Designing a nanobody against a PemK/MazF family toxin

The target was a type II toxin-antitoxin system PemK/MazF family toxin from Actinomycetota.

Target sequence: MSSAAGTAPPSDGGARDFSGRVRWEYRPRMNGTPDPGEIVWTWVAYEDDPSVGKDRPVVVIGRADRRQLAVLMLSTRDHSGDPRWLSIGTGDWDAQHRTSWVRSDRILAVRPSAIRREGSVLPRSVYEAIRTAAGPRDSGLRRSFRRLFGRSARPPITPVEPR

Starting nanobody, numbered sequentially along the chain: QLQLVESGGGLVQAGGSMRLSCAASGSISFIASGWHRQAPGKQRELVAAIMGGSTLYDDSVKGRFTISRDNTKNTVYLQMNSLKVEDTAVYYCARLSLEGGPRTYWGQGTQVTVSS

In silico complex, binder last:
């Protein structure tokens, strides 16, 4: 929550609410330009007062249009009581290695020139979990859940037995 | 080691209700949770799942089963109403965490037997 002092929008506009269709994409390349699948930093307008905002980490989820990237906000505050926020664990994007949360229902658009720092590559598996939660709710949802649950250790094959 | 502890199974009459619980033995965060079931001689199938504000139900249980979670207890539940004999199966809790990389944790399974 950032109800304290915010800053005016930068001349490049920063990241603003986007209600259009997102082209979801995972193509990280650590080459000094922001690409889908990366965590980067940009100015983000406050949701309830877009005349102010602040620099925040965001995950690049794809493209909003030919000129703009689509991004979701990150937070290190505990959002376990709010289903709009997804826990994505820890990573290089936070120097204190705190658990990070992604705001899944507020899609933002930002021009690459408004991104101030290149951050880290989000692992593909984390990206896919975010896409399942925040992406199109078409006929693929069941397939997506099945894929997510099949990523690690296999369950016991035999019936339940005493330990 | 993190463990998922399932409880609430057993024998129930057709038309009855039962609630399954799945608690994690640690403070690890989960991005998704779900219940699978496996009847004798059948493949394990996803019954219900929850991730963020989204839920998914198999068509055979829609309207009868409800998945929910209590993050303060790190527990996910499956409320099963209007149970049918064909719901008889071993039910497995599965929960996905992204901490330390993606990993799905599975419970040991709990038997649900619906008698006619």

Every structure and every effect on binding described here was predicted by computation, and none was measured.

1. The first variant put tyrosine in place of the binder's Gly34, in CDR1, and glutamine in place of Pro102, in CDR3. It ranked lower than the starting design. Neither molecule could be placed reliably on the target, so no contacts were available to explain the difference, and the starting design was retained.

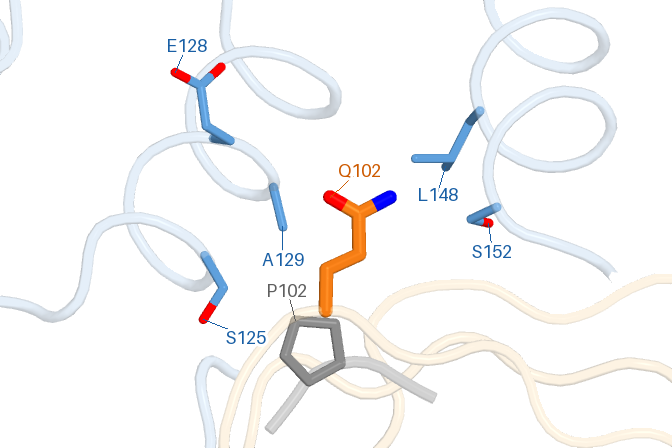
Glutamine in place of Pro102 near target Ser125, Glu128 and Leu148, with the old side chain gray, the new one orange and the target's residues blue. These views use one predicted model apiece and draw its polar contacts as dashes; the discussion ignores those that don't recur across predictions.

2. With aspartate in place of Leu56, in CDR2, and valine in place of Thr104, in CDR3, predicted binding was essentially unchanged. Unlike the start, this variant had a defined pose. Asp56 lay against target Leu141, Arg142 and Phe145 and formed a salt bridge with the arginine, while Val104 touched target Phe149. These chemically plausible contacts brought no clear advantage, and the pair was not kept.

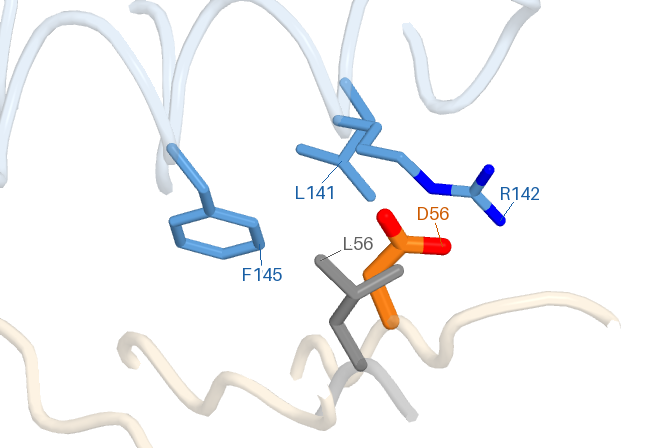
Aspartate in place of Leu56, beside target Leu141, Arg142 and Phe145.

3. Glycine in place of Asp58, in CDR2, together with glutamine in place of Arg103, in CDR3, was predicted to weaken binding. The pair removed two charged side chains, but the binder's position was uncertain both before and after, so the decline could not be traced to any contact.

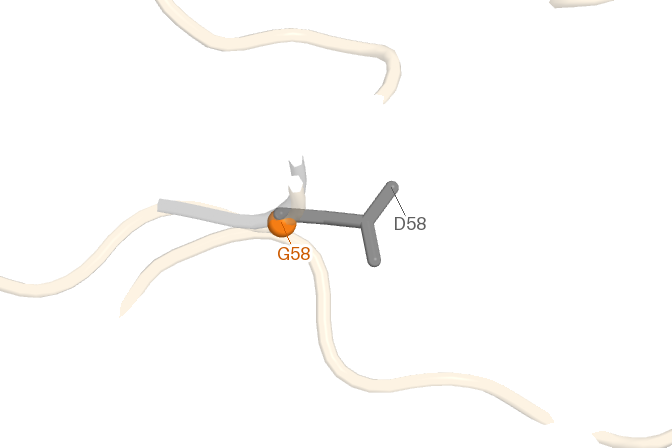
Glycine in place of Asp58, with the old binder laid onto the new pose and no target residue near enough to draw.

4. Valine in place of Leu56, in CDR2, and tryptophan in place of Ala94, in CDR3, made the nanobody less likely to bind, by the model. One substitution shortened a hydrophobic side chain and the other greatly enlarged one. With no dependable pose, it was unclear which mattered.

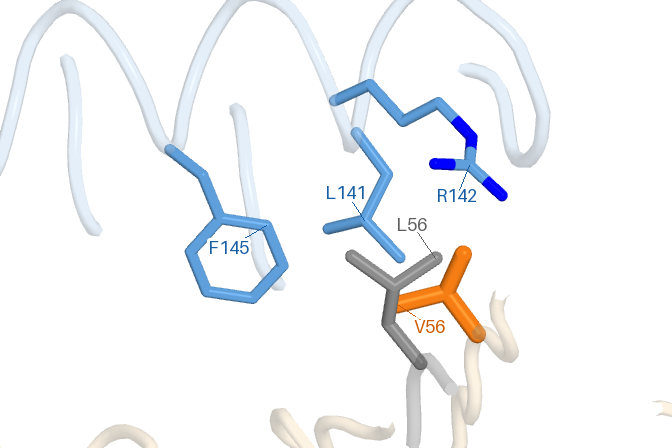
Valine in place of Leu56, with target Leu141, Arg142 and Phe145.

5. A variant with tyrosine in place of Ala32, in CDR1, and methionine in place of Leu96, in CDR3, ranked lower than the start. The added aromatic ring and the more flexible chain left the binding geometry unresolved, and contacts offered no explanation.

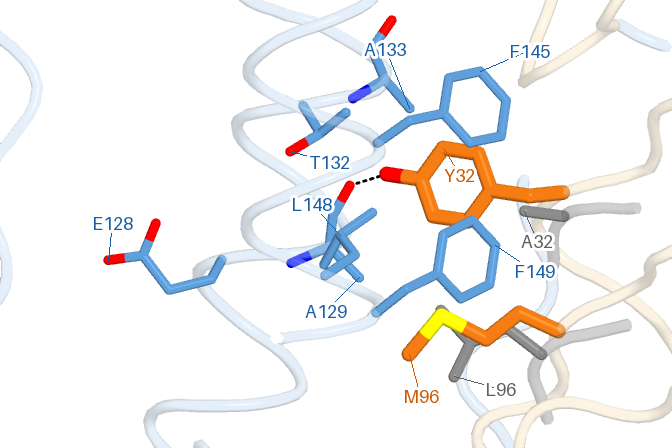
Tyrosine in place of Ala32 and methionine in place of Leu96, near target Ala129, Thr132, Phe145, Leu148 and Phe149.

6. Tryptophan in place of Gly53, in CDR2, left predicted binding about the same. The binder now took a defined position, with the indole ring resting on target Pro83 and Arg84. Aromatic rings often pack well against proline and arginine, but this contact gave no evident benefit, and Gly53 stayed.

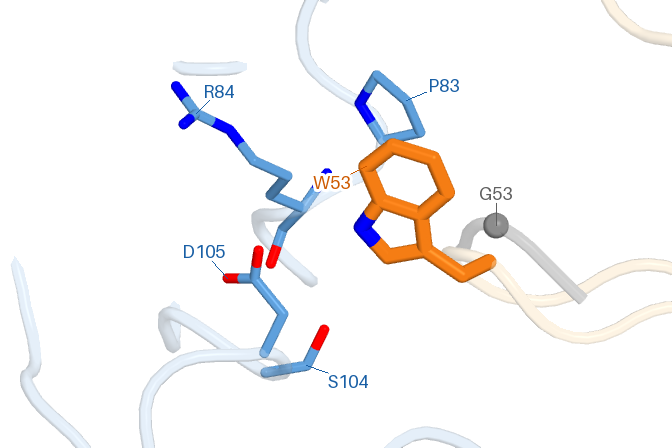
Tryptophan in place of Gly53, with target Pro83, Arg84, Ser104 and Asp105.

7. Threonine in place of Ser29, in CDR1, and histidine in place of Met51, in CDR2, reduced predicted binding. Histidine is more polar and less pliable than methionine, so a loss of hydrophobic packing was conceivable, but there was no trustworthy pose to confirm it. The start remained the best design so far.

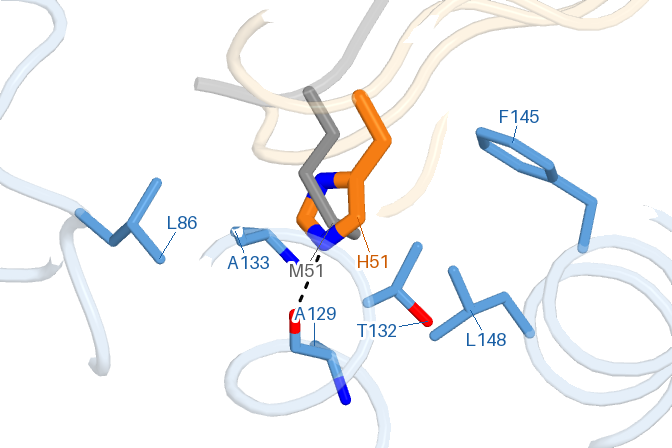
Histidine in place of Met51, near target Ala129, Thr132, Ala133 and Phe145.

8. With proline in place of Ser29, in CDR1, and valine in place of Thr104, in CDR3, predicted binding was greatly improved. Where the start had no settled position, Pro29 now rested against target Ser87 and Trp101, both in strands, and Val104 met target Phe149, in a helix. Proline offers a nonpolar ring and restricts the backbone, which may have steadied CDR1 against the tryptophan. Valine has a methyl where threonine has a hydroxyl, a likely better match for a phenyl ring. However, Val104 had brought no net gain alongside Asp56 in variant 2, and Pro29 was not tested alone, so the credit belonged to the pair. Both were carried forward.

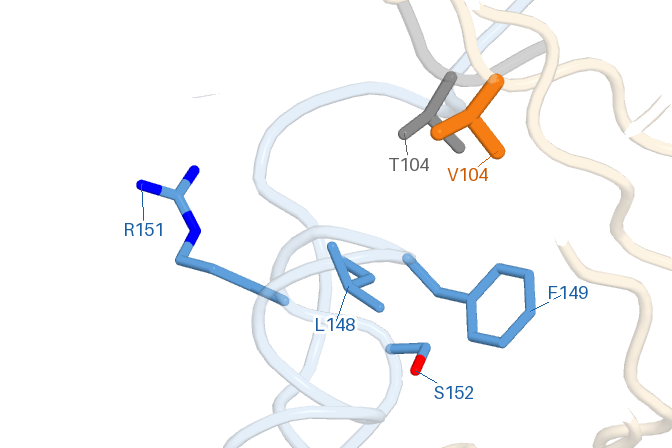
Valine in place of Thr104, with target Leu148, Phe149, Arg151 and Ser152.

9. Phenylalanine in place of Leu98, in CDR3, was predicted to strengthen binding by a large margin. Leucine had touched target Ile88 and Val126. Phenylalanine kept both and also reached target Ser125 and Ala129. The broader ring probably covered more of the largely nonpolar surface where a target strand meets a helix. A hydrogen bond from binder Ser54 to the backbone of target Ala133 was lost, but the added packing apparently outweighed it. As the only substitution, Phe98 accounted for the gain, and it joined the best design so far.

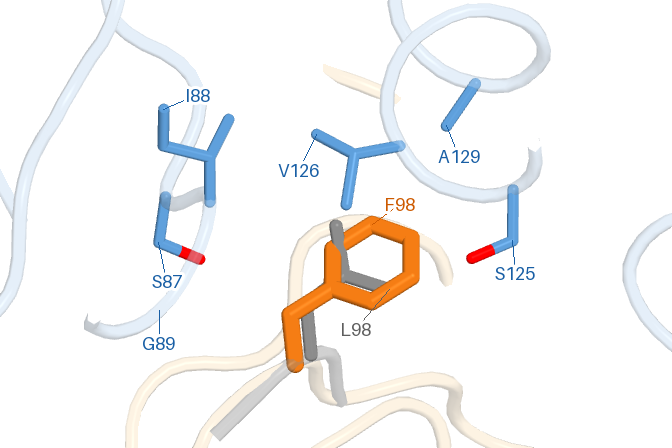
Phenylalanine in place of Leu98, among target Ile88, Ser125, Val126 and Ala129.

10. Tyrosine in place of Leu56, in CDR2, ranked about level with the best design so far. It lay against target Leu141, Arg142 and Phe145, just as leucine had, and binder Trp106 picked up a contact with target Ala153. The aromatic ring itself found no new partner, which suggested that leucine already covered this patch adequately. Leu56 was retained.

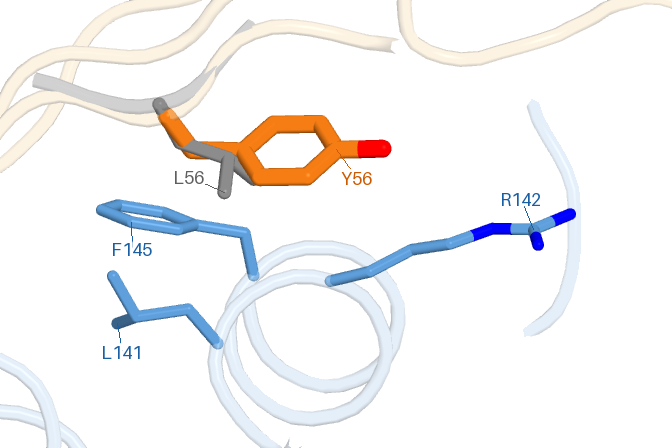
Tyrosine in place of Leu56, next to target Leu141, Arg142 and Phe145.

11. Tryptophan in place of Ala49, in CDR2, sharply reduced predicted binding. Alanine had touched target Phe145, and tryptophan reached both Phe145 and Phe149. Binder Ser54 also gained hydrogen bonds to the backbone of target Thr132 and Ala133, along with packing against the latter. In exchange, binder His36 left target Phe149, and binder Asn71 lost its hydrogen bond and packing with target Ser80. The indole was probably too large for the space and disturbed the fit elsewhere, despite the contacts it added. Ala49 stayed.

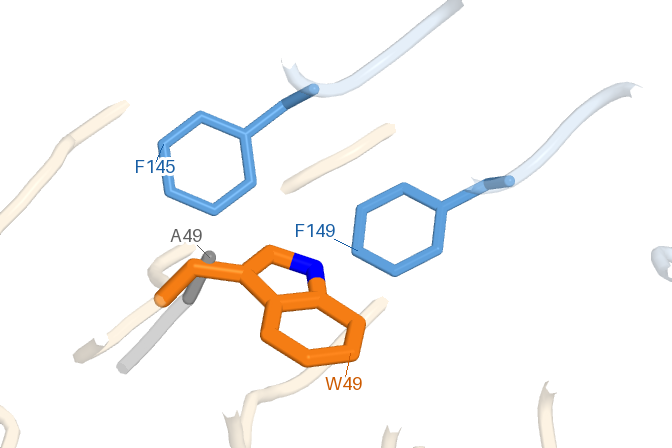
Tryptophan in place of Ala49, with target Phe145 and Phe149.

12. Methionine in place of Gly34, in CDR1, made binding less likely, by the model. Glycine had only grazed target Phe149, whereas methionine packed against it. New hydrogen bonds joined binder Gly53 to target Arg137 and binder Ser54 to target Thr132, and binder Asn71 touched target Gly81. But the binder lost the contact of His36 with target Phe149, the salt bridge from Asp58 to target Arg142, and the hydrogen bond from Asn71 to target Ser80. A side chain at position 34 may have taken up room that the target's phenyl ring needed, and the substitution was dropped.

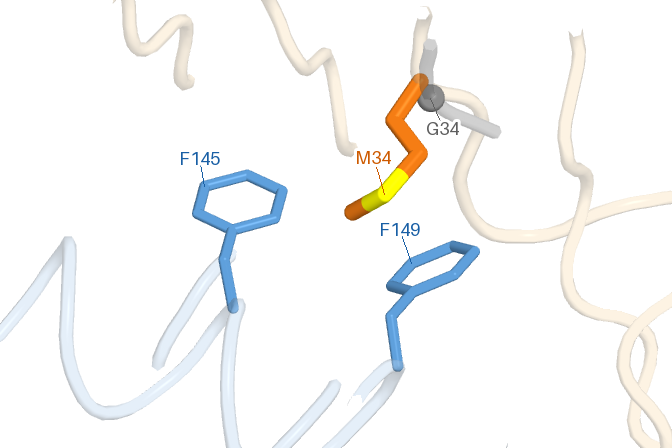
Methionine in place of Gly34, beside target Phe145 and Phe149.

13. Glycine in place of Ser33, in CDR1, combined with phenylalanine in place of Leu56, in CDR2, ranked far lower. The contacts explained little of this. Position 33 made only a glancing contact with target Phe149 in either form, and Phe56 kept leucine's partners, target Leu141, Arg142 and Phe145. Binder Pro29 did lose touch with target Ser87, so glycine may have loosened CDR1, but the two substitutions were not separated. Neither was kept.

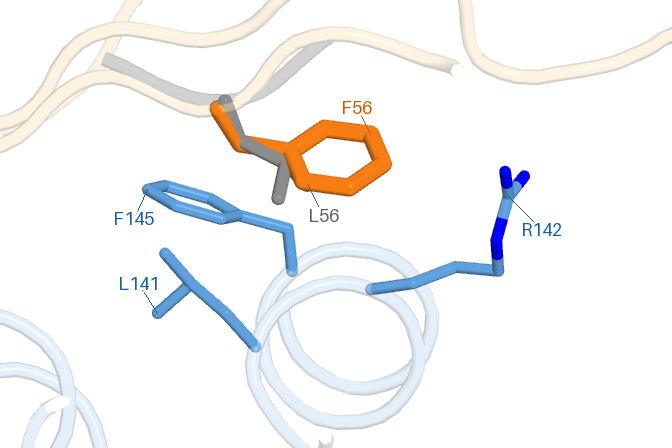
Phenylalanine in place of Leu56, with target Leu141, Arg142 and Phe145.

14. Tyrosine in place of Gly34, in CDR1, and tryptophan in place of Leu56, in CDR2, were predicted to weaken binding severely. Tyr34 pressed against target Phe145 and Phe149, where glycine had scarcely reached the latter. Trp56 kept target Arg142 and Phe145 but lost Leu141. The binder shifted on the target, parting its Asp58 from target Arg142, its Ala94 from target Phe149 and its Phe98 from target Ser125. Crowding at position 34 was a reasonable inference, consistent with variants 1 and 12, although the tryptophan could have contributed. Both were discarded.

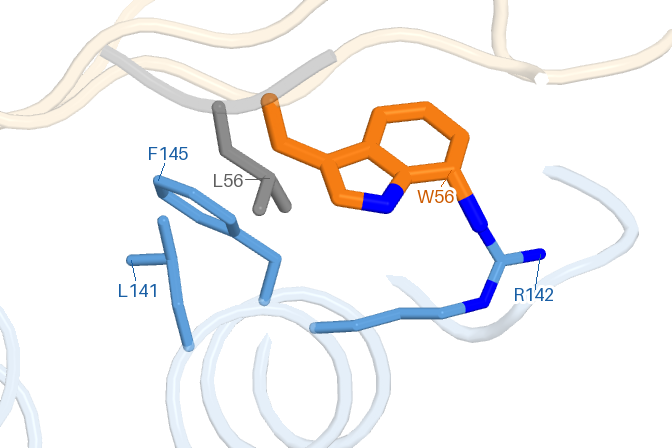
Tryptophan in place of Leu56, near target Leu141, Arg142 and Phe145.

15. Valine in place of Ser54, in CDR2, improved predicted binding. Serine had made a hydrogen bond to target Arg137. Valine gave that up and nestled among target Ala133, Arg137, Leu141 and Phe145. These surroundings were largely nonpolar, counting the hydrocarbon stretch of the arginine, so a small hydrophobic side chain was probably worth more than a hydrogen bond that water could also supply. Val54 was carried forward with Pro29, Phe98 and Val104.

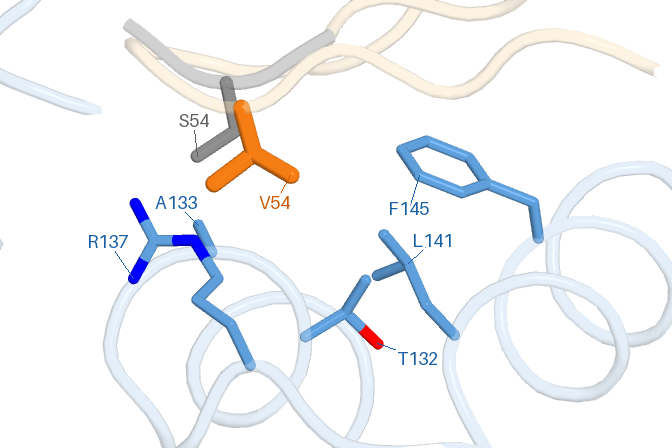
Valine in place of Ser54, among target Ala133, Arg137, Leu141 and Phe145.

16. With tryptophan in place of Leu56 and aspartate in place of Tyr57, both in CDR2, predicted binding was roughly unchanged. Trp56 covered target Leu141, Arg142 and Phe145, as leucine had. The backbone of Tyr57 had formed a hydrogen bond with target Arg142, whereas Asp57 made no lasting contact, and binder Leu46 gained a contact with target Phe145. Tryptophan was thus tolerated in this setting, which pointed further toward Tyr34 as the likely difficulty in variant 14. The pair was not adopted.

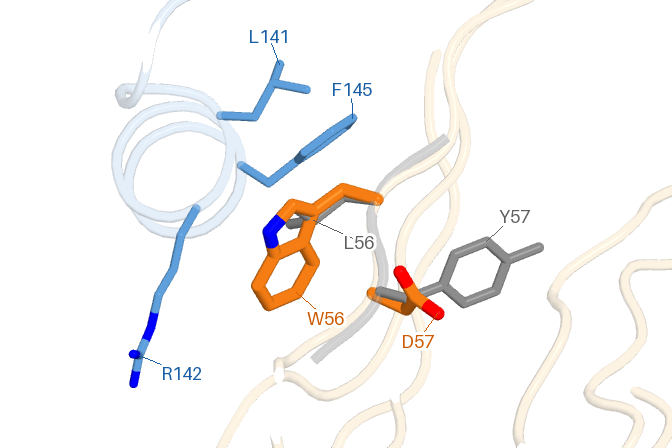
Tryptophan in place of Leu56 and aspartate in place of Tyr57, with target Leu141, Arg142 and Phe145.

17. Aspartate in place of Glu99, in CDR3, made no appreciable difference to the ranking. Both acids lay against target Thr99 and formed a hydrogen bond with it. This loop residue seemed to be within reach of either chain length, and the binder kept Glu99.

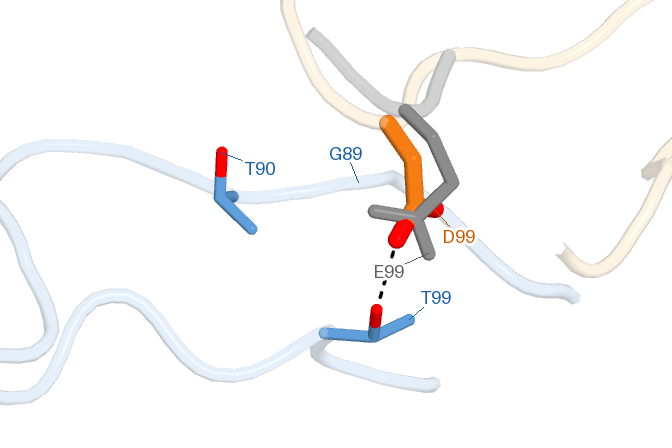
Aspartate in place of binder Glu99, near target Gly89, Thr90 and Thr99.

18. Glutamate in place of Asp58, in CDR2, left the nanobody about as likely to bind, by the model. The longer acid preserved the salt bridge to target Arg142, and binder Asp59 formed one with the same arginine. Further negative charge may have added little to an arginine that was already paired. Asp58 stayed.

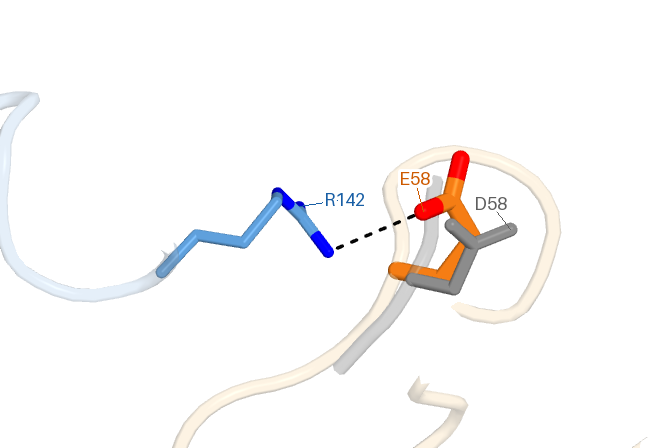
Glutamate in place of Asp58, with target Arg142.

The best design overall was variant 15, with proline in place of Ser29, valine in place of Ser54, phenylalanine in place of Leu98 and valine in place of Thr104. It ranked far higher than the start, and its interface was predicted with confidence.

Final sequence: QLQLVESGGGLVQAGGSMRLSCAASGSIPFIASGWHRQAPGKQRELVAAIMGGVTLYDDSVKGRFTISRDNTKNTVYLQMNSLKVEDTAVYYCARLSFEGGPRVYWGQGTQVTVSS

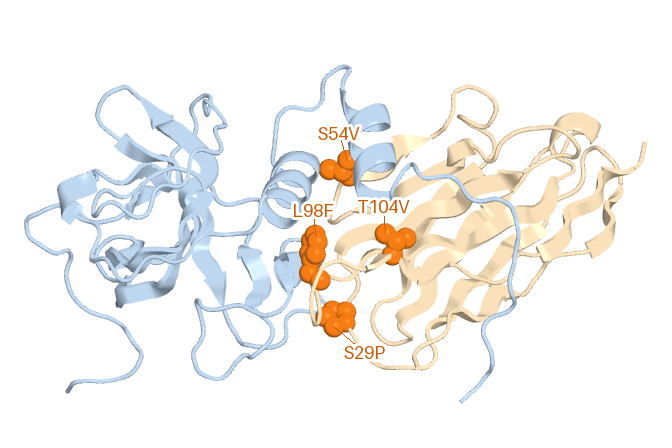
The whole final complex, with the target pale blue, the binder pale orange and the side chains that differ from the start as orange spheres.

The predictions favored a mostly hydrophobic binder surface, with each side chain sized to its site. The clearest individual preferences were phenylalanine at binder position 98, between target Ile88 and the helix bearing Val126 and Ala129, and valine at 54, beside target Ala133, Leu141 and Phe145. Proline at 29 and valine at 104 were favored as a pair. Target Phe149 was surrounded by binder Ala32, His36, Leu46, Ala94 and Val104, and target Phe145 by binder Ala49, Met51, Val54 and Leu56. Binder Ile31 and Leu96 extended the nonpolar contact to target Leu86 and Leu148, respectively.

Among the polar contacts, either acid served at binder position 58, opposite target Arg142, and at 99, opposite target Thr99. The backbone of binder Tyr57 also bonded to target Arg142, and binder Asn71 to the backbone of target Ser80. Leucine was sufficient at binder position 56, where no variant with a replacement ranked higher.

The predictions disfavored bulk at binder Gly34 and Ala49, next to target Phe145 and Phe149, where larger side chains gained local contacts while others were lost across the interface. They also went strongly against glycine at 33 combined with phenylalanine at 56. The favored binder added nonpolar surface at positions 54 and 98 and stayed small at 34 and 49.